# Nanobody substitutions against a RelE/ParE family toxin

Target, a type II toxin-antitoxin system RelE/ParE family toxin: MFTVMLHVDVASELASLPPTVRAKMIRLIDKLKINATALREPDSKPLGAGLFEIRTMGTEPGRGLYVYQKGKTIYLLRVFIKKTQKTPKQEMMLAFERLEEMLNEQEN

Starting nanobody (VHH), numbered sequentially along the chain: QVQLVESGGGLVQAGGSLRLSCAASGFTVSRRNTAWFRRAPGKEREFVAAIIARGGATFYTDSVKGRFTISRDHAKNTVSLQMNSLRPEDTAVYYCATFDSSRGKLYWGQGTRVTVSA

This is the structural model for those sequences.
């Protein structure tokens, strides 16, 4: 079992997804909680630099960017609708920024 | 206005080292996240390394981890990429970029070419 911690902005990003994409994303997040290391493509893809992407399929594909932390913890950093086949570079940079914010909160 | 100017590229033999520099203006490297990306011929730009403004955390793509080091110099307002143990597959144009999270926008430099010969 993994603990999935959401960056403060992810809850609103989930709420903003179209309802069917949100339901699929929530199911993927539940799979992360149960056994994150069992997820494989197409459900999860490594992006490099310790960053991973959960992925919904369909005409409006949802994406969630996450990292593993110690103690079977996952930080879910960003949720969005992907408009191209590749993760935009801006989304990777935002995810890194949010990771630093969450790490600083833990060490305070 | 935001500007980024890369320098330090060149031709180097495999196993060698280069240090790239990115001179920033229009923002301070202590306040904005800065990253290096690279574009090999016929490929898209790929992430190489980032340094986060708050706390200075660093992130690297797996293929360069342990070989490349990103750093910043607040006094000179620069970000550097020390590249050691270079391989031919590191051959690319290297771009400095900064992220403006309020606008959701990346700003790019013009790039500096690195060629690693066998």
């Amino acid at each position: 079992m993994f603990t999935v911690m959401l960056h403060v902005d992810v809850a609103s990003e989930l709420a903003s997804l179209p309802p069917t994409v949100r339901a699929k994303m929530i199911r993927l997040i539940d799979k992360l909680k149960i056994n994150a290391t069992a997820l494989r493509e197409p459900d999860s893809k490594p992006l490099g630099a310790g960053l991973f992407e959960i992925r919904t399929m369909g005409t409006e594909p949802g994406r969630g960017l996450y990292v593993y932390q110690k103690g079977k913890t996952i930080y879910l950093l960003r949720v969005f609708i992907k408009k191209t086949q590749k993760t935009p570079k801006q989304e990777m940079m935002l995810a890194f920024e949010r990771l630093e914010e969450m790490l600083n909160e833990q060490e305070n | 206005q935001v500007q980024l100017v890369e320098s330090g590229g060149g031709l180097v033999q495999a196993g060698g080292s280069l240090r790239l520099s990115c001179a920033a203006s229009g923002f301070t490297v202590s306040r904005r996240n800065t990253a290096w990306f690279r574009r090999a011929p016929g490929k898209e730009r790929e992430f190489v390394a980032a340094i986060i403004a708050r706390g200075g955390a660093t992130f690297y793509t797996d293929s360069v981890k342990g070989r490349f080091t990103i750093s910043r110099d607040h006094a000179k307002n620069t970000v550097s990429l020390q590249m050691n143990s270079l391989r031919p597959e590191d051959t690319a144009v290297y771009y400095c970029a900064t992220f403006d999270s309020s606008r959701g926008k990346l700003y790019w430099g013009q790039g500096t070419r690195v060629t690693v010969s066998a």

All structures and effects on binding described here were predicted by computation, and none was measured in an experiment.

## 1. Ser101→Arg

The substitution Ser101→Arg in CDR3 left predicted binding about the same. The serine had formed a hydrogen bond with target Glu97. Arginine packed against target Leu94 and Glu97 and made salt bridges with Glu97 and Glu101, but it also lay near the target's positively charged Arg98. That repulsion may have offset the new attractions. The starting design remained the template, the best design so far, on which each substitution was made.

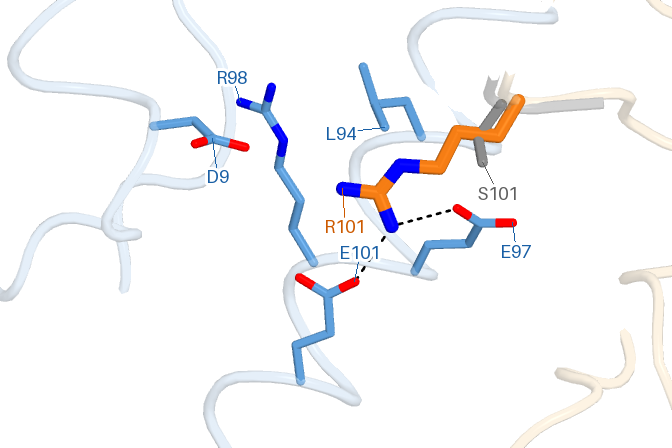
Ser101→Arg near target Leu94, Glu97, Arg98 and Glu101, with the old side chain in gray, the new one in orange and target residues in blue. Dashes in these pictures mark polar contacts in a single prediction; the discussion ignores those that don't recur across predictions.

## 2. Ala57→Ser

With Ala57→Ser in CDR2, predicted binding was stronger. Alanine had only grazed target Glu100, whereas serine packed against it and formed hydrogen bonds through both its hydroxyl and its backbone. The backbones of binder Gly55 and Gly56 also bonded to Glu100, and binder Ile52 gained contact with target Glu97.

Two hydrogen bonds were lost, from binder Tyr60 to target Ala49 and from binder Ser101 to target Glu97. Gathering several donors around the Glu100 carboxylate apparently outweighed those losses. This variant became the template.

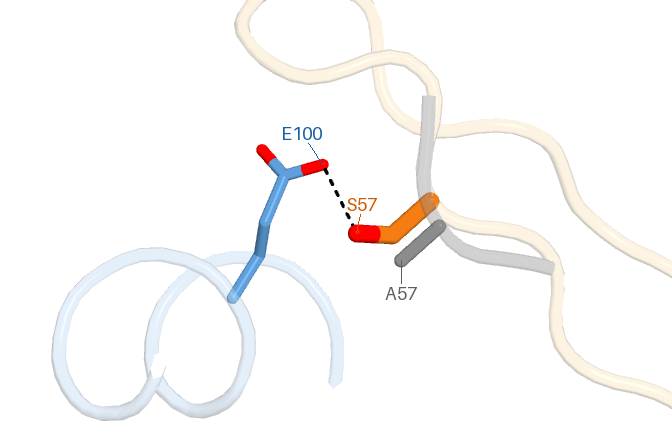
Ala57→Ser beside target Glu100.

## 3. Ser57→Lys

Ser57→Lys was predicted to impair binding severely. Lysine reached target Leu103 but gave up all of the serine's contacts with Glu100. Binder Gly55 also lost its bond to Glu100, and binder Asn33 and Ile52 lost their contacts with target Glu97. Although a positive charge might seem suited to this acidic patch, lysine was probably too long to preserve the compact arrangement of hydrogen bonds. Ser57 was retained.

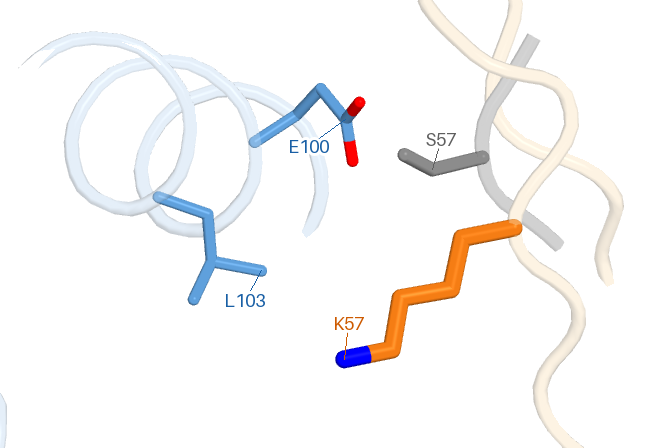
Ser57→Lys with target Glu100 and Leu103.

## 4. Ser101→Gly

Predicted binding was far weaker after Ser101→Gly in CDR3. In this template the serine made only marginal contact with target Glu97, and glycine made no persistent contact. The larger losses lay in other loops: binder Asn33 and Ile52 disengaged from Glu97, and binder Gly55 from target Glu100. Glycine permits many backbone conformations, so it may have loosened CDR3 and disturbed its neighbors. The template kept its serine.

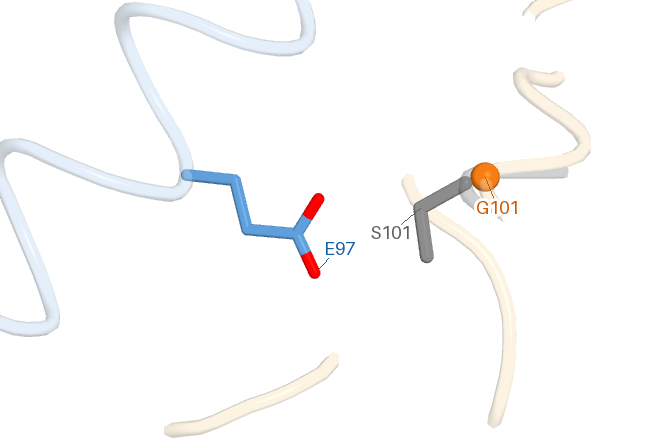
Ser101→Gly near target Glu97.

## 5. Phe99→Leu

Phe99→Leu, also in CDR3, made little difference to predicted binding. The aromatic ring had rested on Gln90, Met93 and Leu94 of a target helix. Leucine kept the first two contacts and lost the third, while binder Ser101 regained its hydrogen bond to target Glu97. A somewhat smaller hydrophobic side chain thus seemed adequate, but it offered no advantage and was not carried forward.

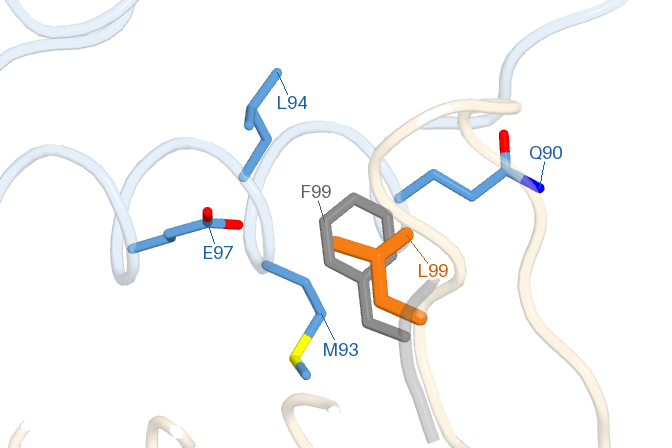
Phe99→Leu with target Gln90, Met93, Leu94 and Glu97.

## 6. Arg54→Lys

In CDR2, Arg54→Lys was predicted to improve binding. The substitution kept the positive charge while exchanging a broad guanidinium group for a smaller amine. Both side chains merely brushed target Glu100, and no interactions were gained or lost elsewhere, so the contacts did not explain the improvement. Lys54 joined Ser57 in the template.

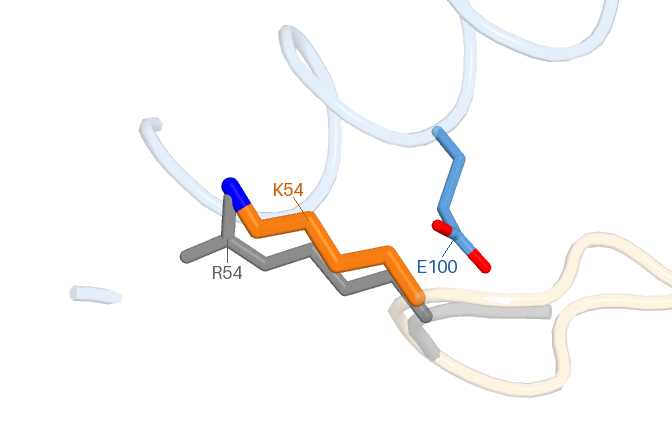
Arg54→Lys near target Glu100.

## 7. Ala35→Val

The CDR1 substitution Ala35→Val made predicted binding much weaker. The alanine methyl group had packed against target Met93; with valine, the nanobody could no longer be placed reliably on the target. There were therefore no new contacts to interpret, but a plausible explanation was that the space beside Met93 could not hold two more methyl groups. Ala35 stayed.

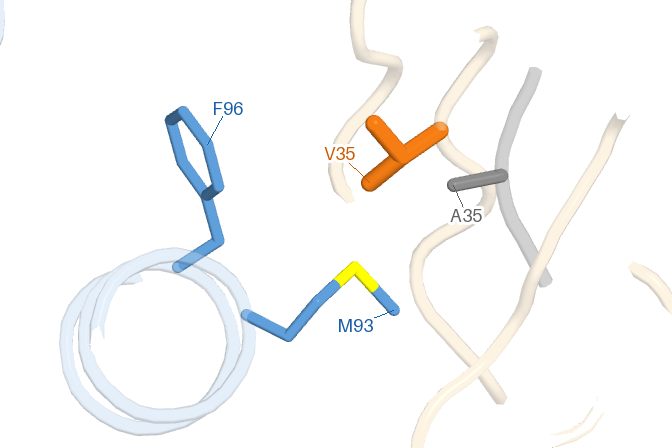
The site of Ala35→Val with target Met93 and Phe96.

## 8. Arg31→Ser

Predicted binding was essentially unchanged by Arg31→Ser in CDR1. Neither residue maintained contact with the target. Removing a long, charged side chain presumably mattered little because this position lay outside the interface, even though it belonged to a CDR. The template was left as it was.

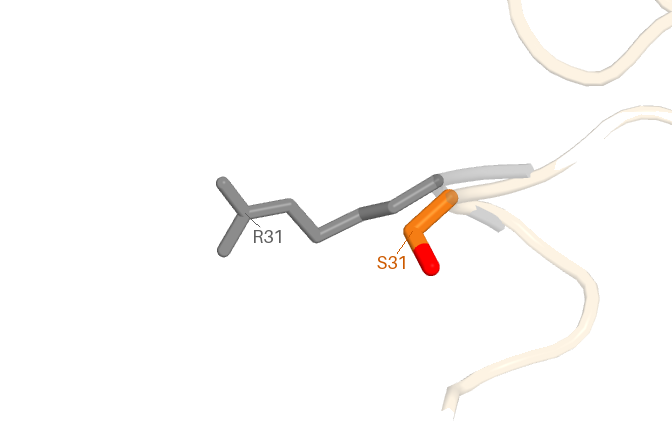
Arg31→Ser, with no target residue near enough to be shown.

## 9. Ala50→Arg

Ala50→Arg in CDR2 was predicted to impair binding greatly. Like binder Ala35, this alanine had lain against target Met93, and its replacement likewise yielded no trustworthy model of the complex. Arginine probably brought too much bulk, along with a charge that would be costly to bury, into a close hydrophobic contact. The substitution was discarded.

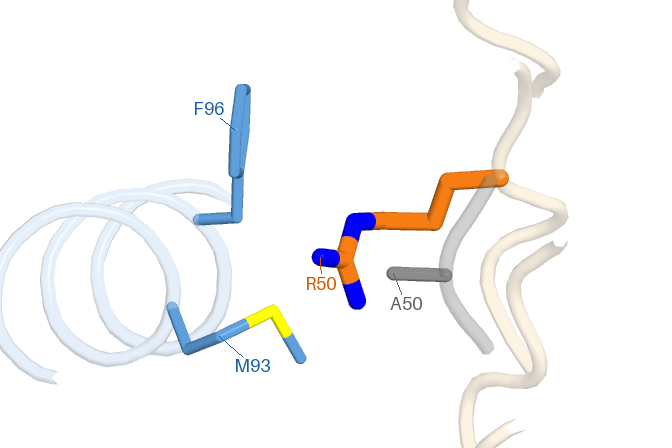
The site of Ala50→Arg with target Met93 and Phe96.

## 10. Asn33→Ser

After Asn33→Ser in CDR1, predicted binding was stronger. Asparagine had donated a hydrogen bond to target Glu97. Serine preserved that bond and also packed against the glutamate, as did binder Phe99. The shorter donor may have allowed Glu97 to settle closer to the nanobody without losing its polar partner. Ser33 was carried forward with Lys54 and Ser57 in the new template.

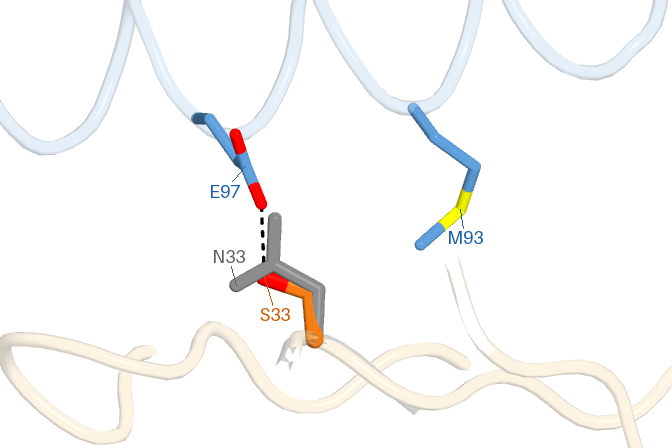
Asn33→Ser with target Met93 and Glu97.

## 11. Phe99→Leu

On the template containing Ser33, Phe99→Leu had no appreciable effect on predicted binding. This time leucine reproduced all of the ring's contacts, with target Gln90, Met93, Leu94 and Glu97. Together with trial 5, the result suggested that the position called for hydrophobic coverage of the helix and did not require an aromatic ring. Phe99 remained.

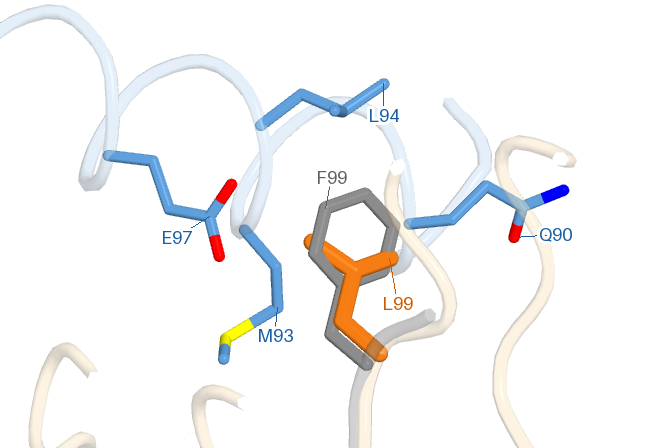
Phe99→Leu facing target Gln90, Met93, Leu94 and Glu97.

## 12. Phe99→Ile

Phe99→Ile gave predicted binding comparable to that of the template. Isoleucine, which branches closer to the backbone than leucine, touched target Gln90 and Met93 but not Leu94 or Glu97. Binder Ser101 formed a hydrogen bond to Glu97, perhaps compensating for the reduced packing. The substitution was not adopted.

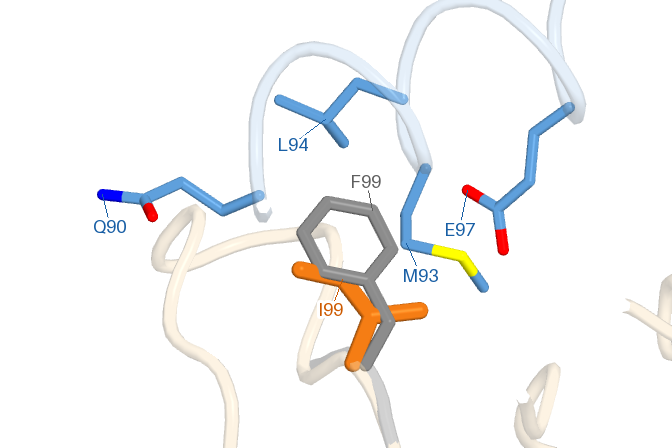
Phe99→Ile with target Gln90, Met93, Leu94 and Glu97.

## 13. Ser33→Asp

With Ser33→Asp in CDR1, predicted binding was weaker. Serine's hydrogen bond and packing with target Glu97 disappeared, and two negative charges were left close together. Aspartate resembles the original asparagine in size, but when ionized its side chain cannot donate a hydrogen bond. Repulsion and the missing donor were the likely causes, and Ser33 was kept.

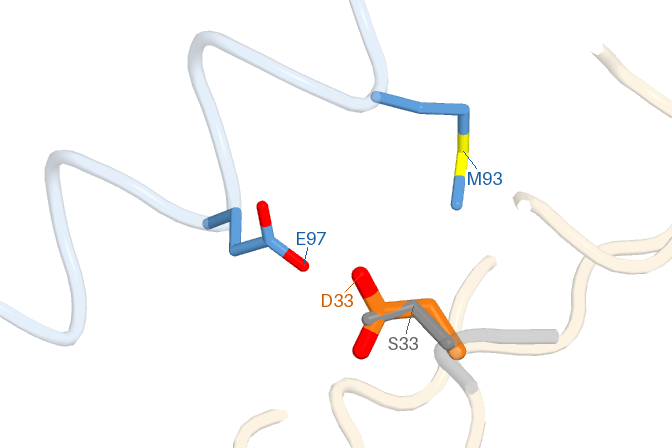
Ser33→Asp near target Met93 and Glu97.

## 14. Gly55→Asn

Gly55→Asn in CDR2 was predicted neither to improve nor to impair binding noticeably. The backbone hydrogen bond to target Glu100 survived, and the new side chain packed against that residue and bonded to target Asn104. These additions may have been balanced by the cost of ordering the amide and stripping water from it. The template retained glycine.

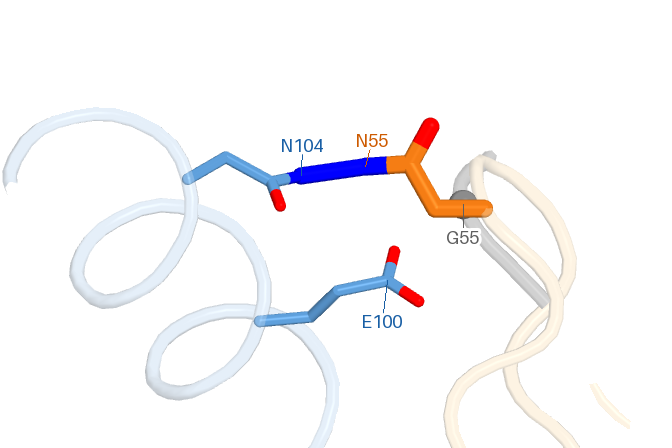
Gly55→Asn with target Glu100 and Asn104.

## 15. Phe59→Pro

Predicted binding held roughly steady with Phe59→Pro in CDR2. Phenylalanine had covered target Phe96 and Leu99, whereas proline reached only Phe96. In the binder's framework, Arg45 gained a backbone hydrogen bond with target Lys89. Proline's nonpolar ring and this extra bond may together have made up for the loss of the larger side chain. Phe59 stayed in the template.

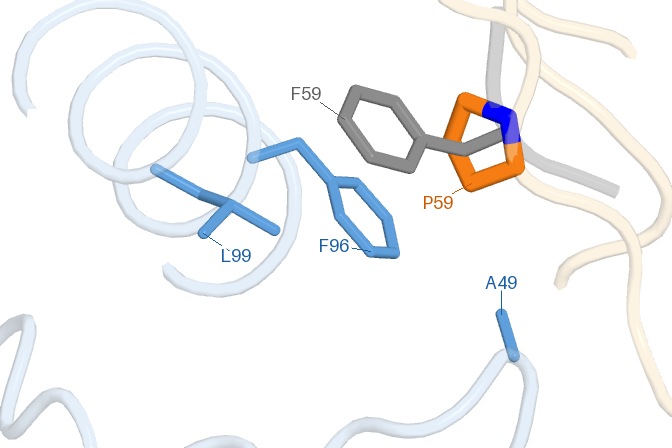
Phe59→Pro with target Ala49, Phe96 and Leu99.

## 16. Thr34→Val

The substitution Thr34→Val in CDR1 was about neutral for predicted binding. Threonine had made only a glancing contact with target Met93, and the similarly shaped valine had no lasting contact. Neighboring binder Ser33 lost its packing against target Glu97 but kept its hydrogen bond. The threonine hydroxyl appeared to contribute little to the interface, and the template was unchanged.

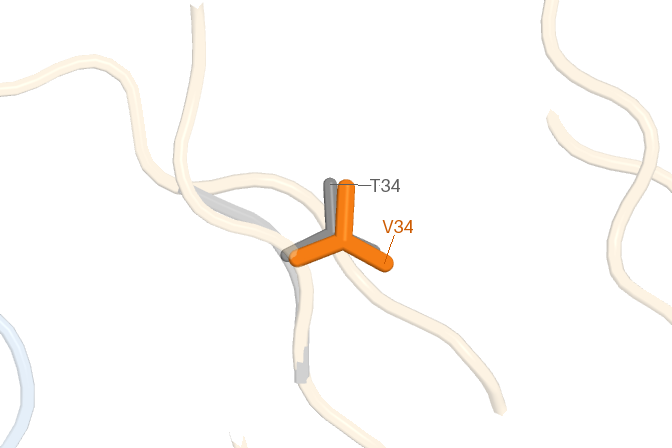
Thr34→Val, with no target residue close enough to appear.

## 17. Ser33→Leu

Ser33→Leu was predicted to impair binding. Leucine packed against target Met93 and Glu97 but could not replace serine's hydrogen bond. Met93 also changed partners, leaving binder Ala35 and Ala50 for Phe37, Phe47 and Leu106, while binder Ile52 lost contact with Glu97. The larger side chain seemed to have displaced the methionine from its seat against the two alanines. Serine was retained.

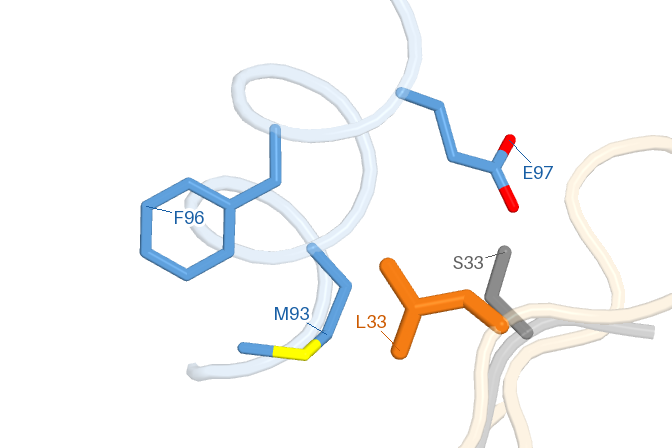
Ser33→Leu with target Met93, Phe96 and Glu97.

## 18. Phe99→Val

In CDR3, Phe99→Val led to weaker predicted binding. Valine kept only the contact with target Met93, losing Gln90, Leu94 and Glu97. Binder Ser101 gained a hydrogen bond to Glu97, as it had with isoleucine, but here that was apparently insufficient. Since leucine and isoleucine both reached Gln90 and were tolerated, valine was probably too short to cover enough of the helix. It was not carried forward.

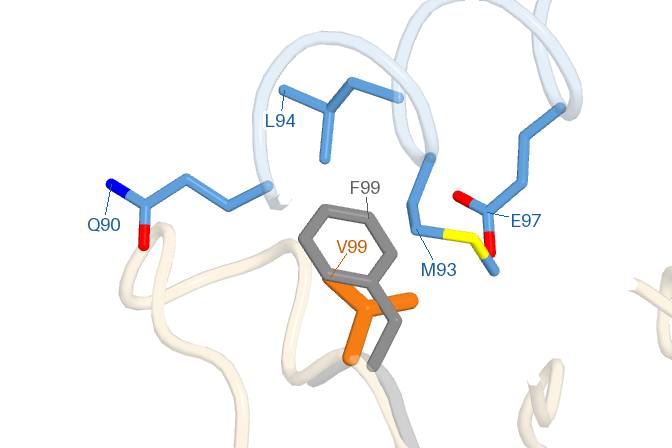
Phe99→Val with target Gln90, Met93, Leu94 and Glu97.

## 19. Ser33→Phe

Predicted binding was far weaker with Ser33→Phe. Phenylalanine spread across target Met93, Phe96, Glu97 and Glu100 and made a backbone hydrogen bond with Glu100, but the bond to Glu97 was gone. Binder Phe37, Ala53 and Lys54 gained contacts with target Met93, Glu100 and Asn104, respectively.

Meanwhile, binder Ala50 parted from Met93, Ile52 parted from Glu97, and Ser57 lost its side-chain hydrogen bond to Glu100. The ring probably forced a different fit, whose new contacts were worth less than those it disrupted. The template kept Ser33.

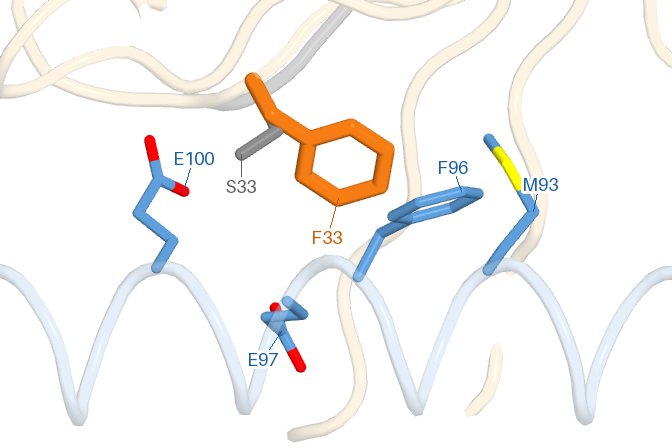
Ser33→Phe with target Met93, Phe96, Glu97 and Glu100, the previous binder superimposed on the new pose.

## The final design and what the predictions favor

The best design was the template established in trial 10, which combined Asn33→Ser, Arg54→Lys and Ala57→Ser. Its predicted binding was far stronger than that of the starting nanobody, and its interface was modelled with confidence.

Final sequence: QVQLVESGGGLVQAGGSLRLSCAASGFTVSRRSTAWFRRAPGKEREFVAAIIAKGGSTFYTDSVKGRFTISRDHAKNTVSLQMNSLRPEDTAVYYCATFDSSRGKLYWGQGTRVTVSA

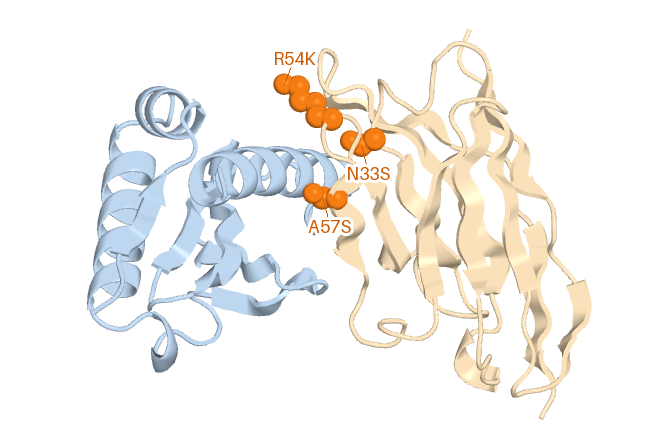
The whole final complex, with the target in pale blue, the binder in pale orange and side chains that differ from the starting design as orange spheres.

In the models, the interface centered on the target's helical stretch from Lys89 to Glu100. Binder Phe37, Arg45, Leu106 and Trp108 packed around target Lys89, binder Glu44 formed a salt bridge with target Lys86, and binder Phe47 covered target Ala49, Met92 and Phe96. These binder positions were not varied, so their preferences remained untested.

Around target Met93, the predictions favor alanine at binder positions 35 and 50 and a hydrophobic residue larger than valine at position 99, where phenylalanine, leucine and isoleucine performed alike. Against target Phe96, either phenylalanine or proline served at binder position 59. For target Glu97 and Glu100, the predictions favor small, neutral hydrogen-bond donors: binder Ser33 and Ser57, supported by the CDR2 backbone. They also favor lysine over arginine at position 54, for no evident structural reason.

The predictions argue against added bulk at binder positions 35 and 50, an acidic or large hydrophobic residue at 33, lysine at 57, valine at 99 and glycine at 101. Overall, they favor a binder that leaves room for Met93, covers the adjacent nonpolar surface and meets the two glutamates with short polar side chains.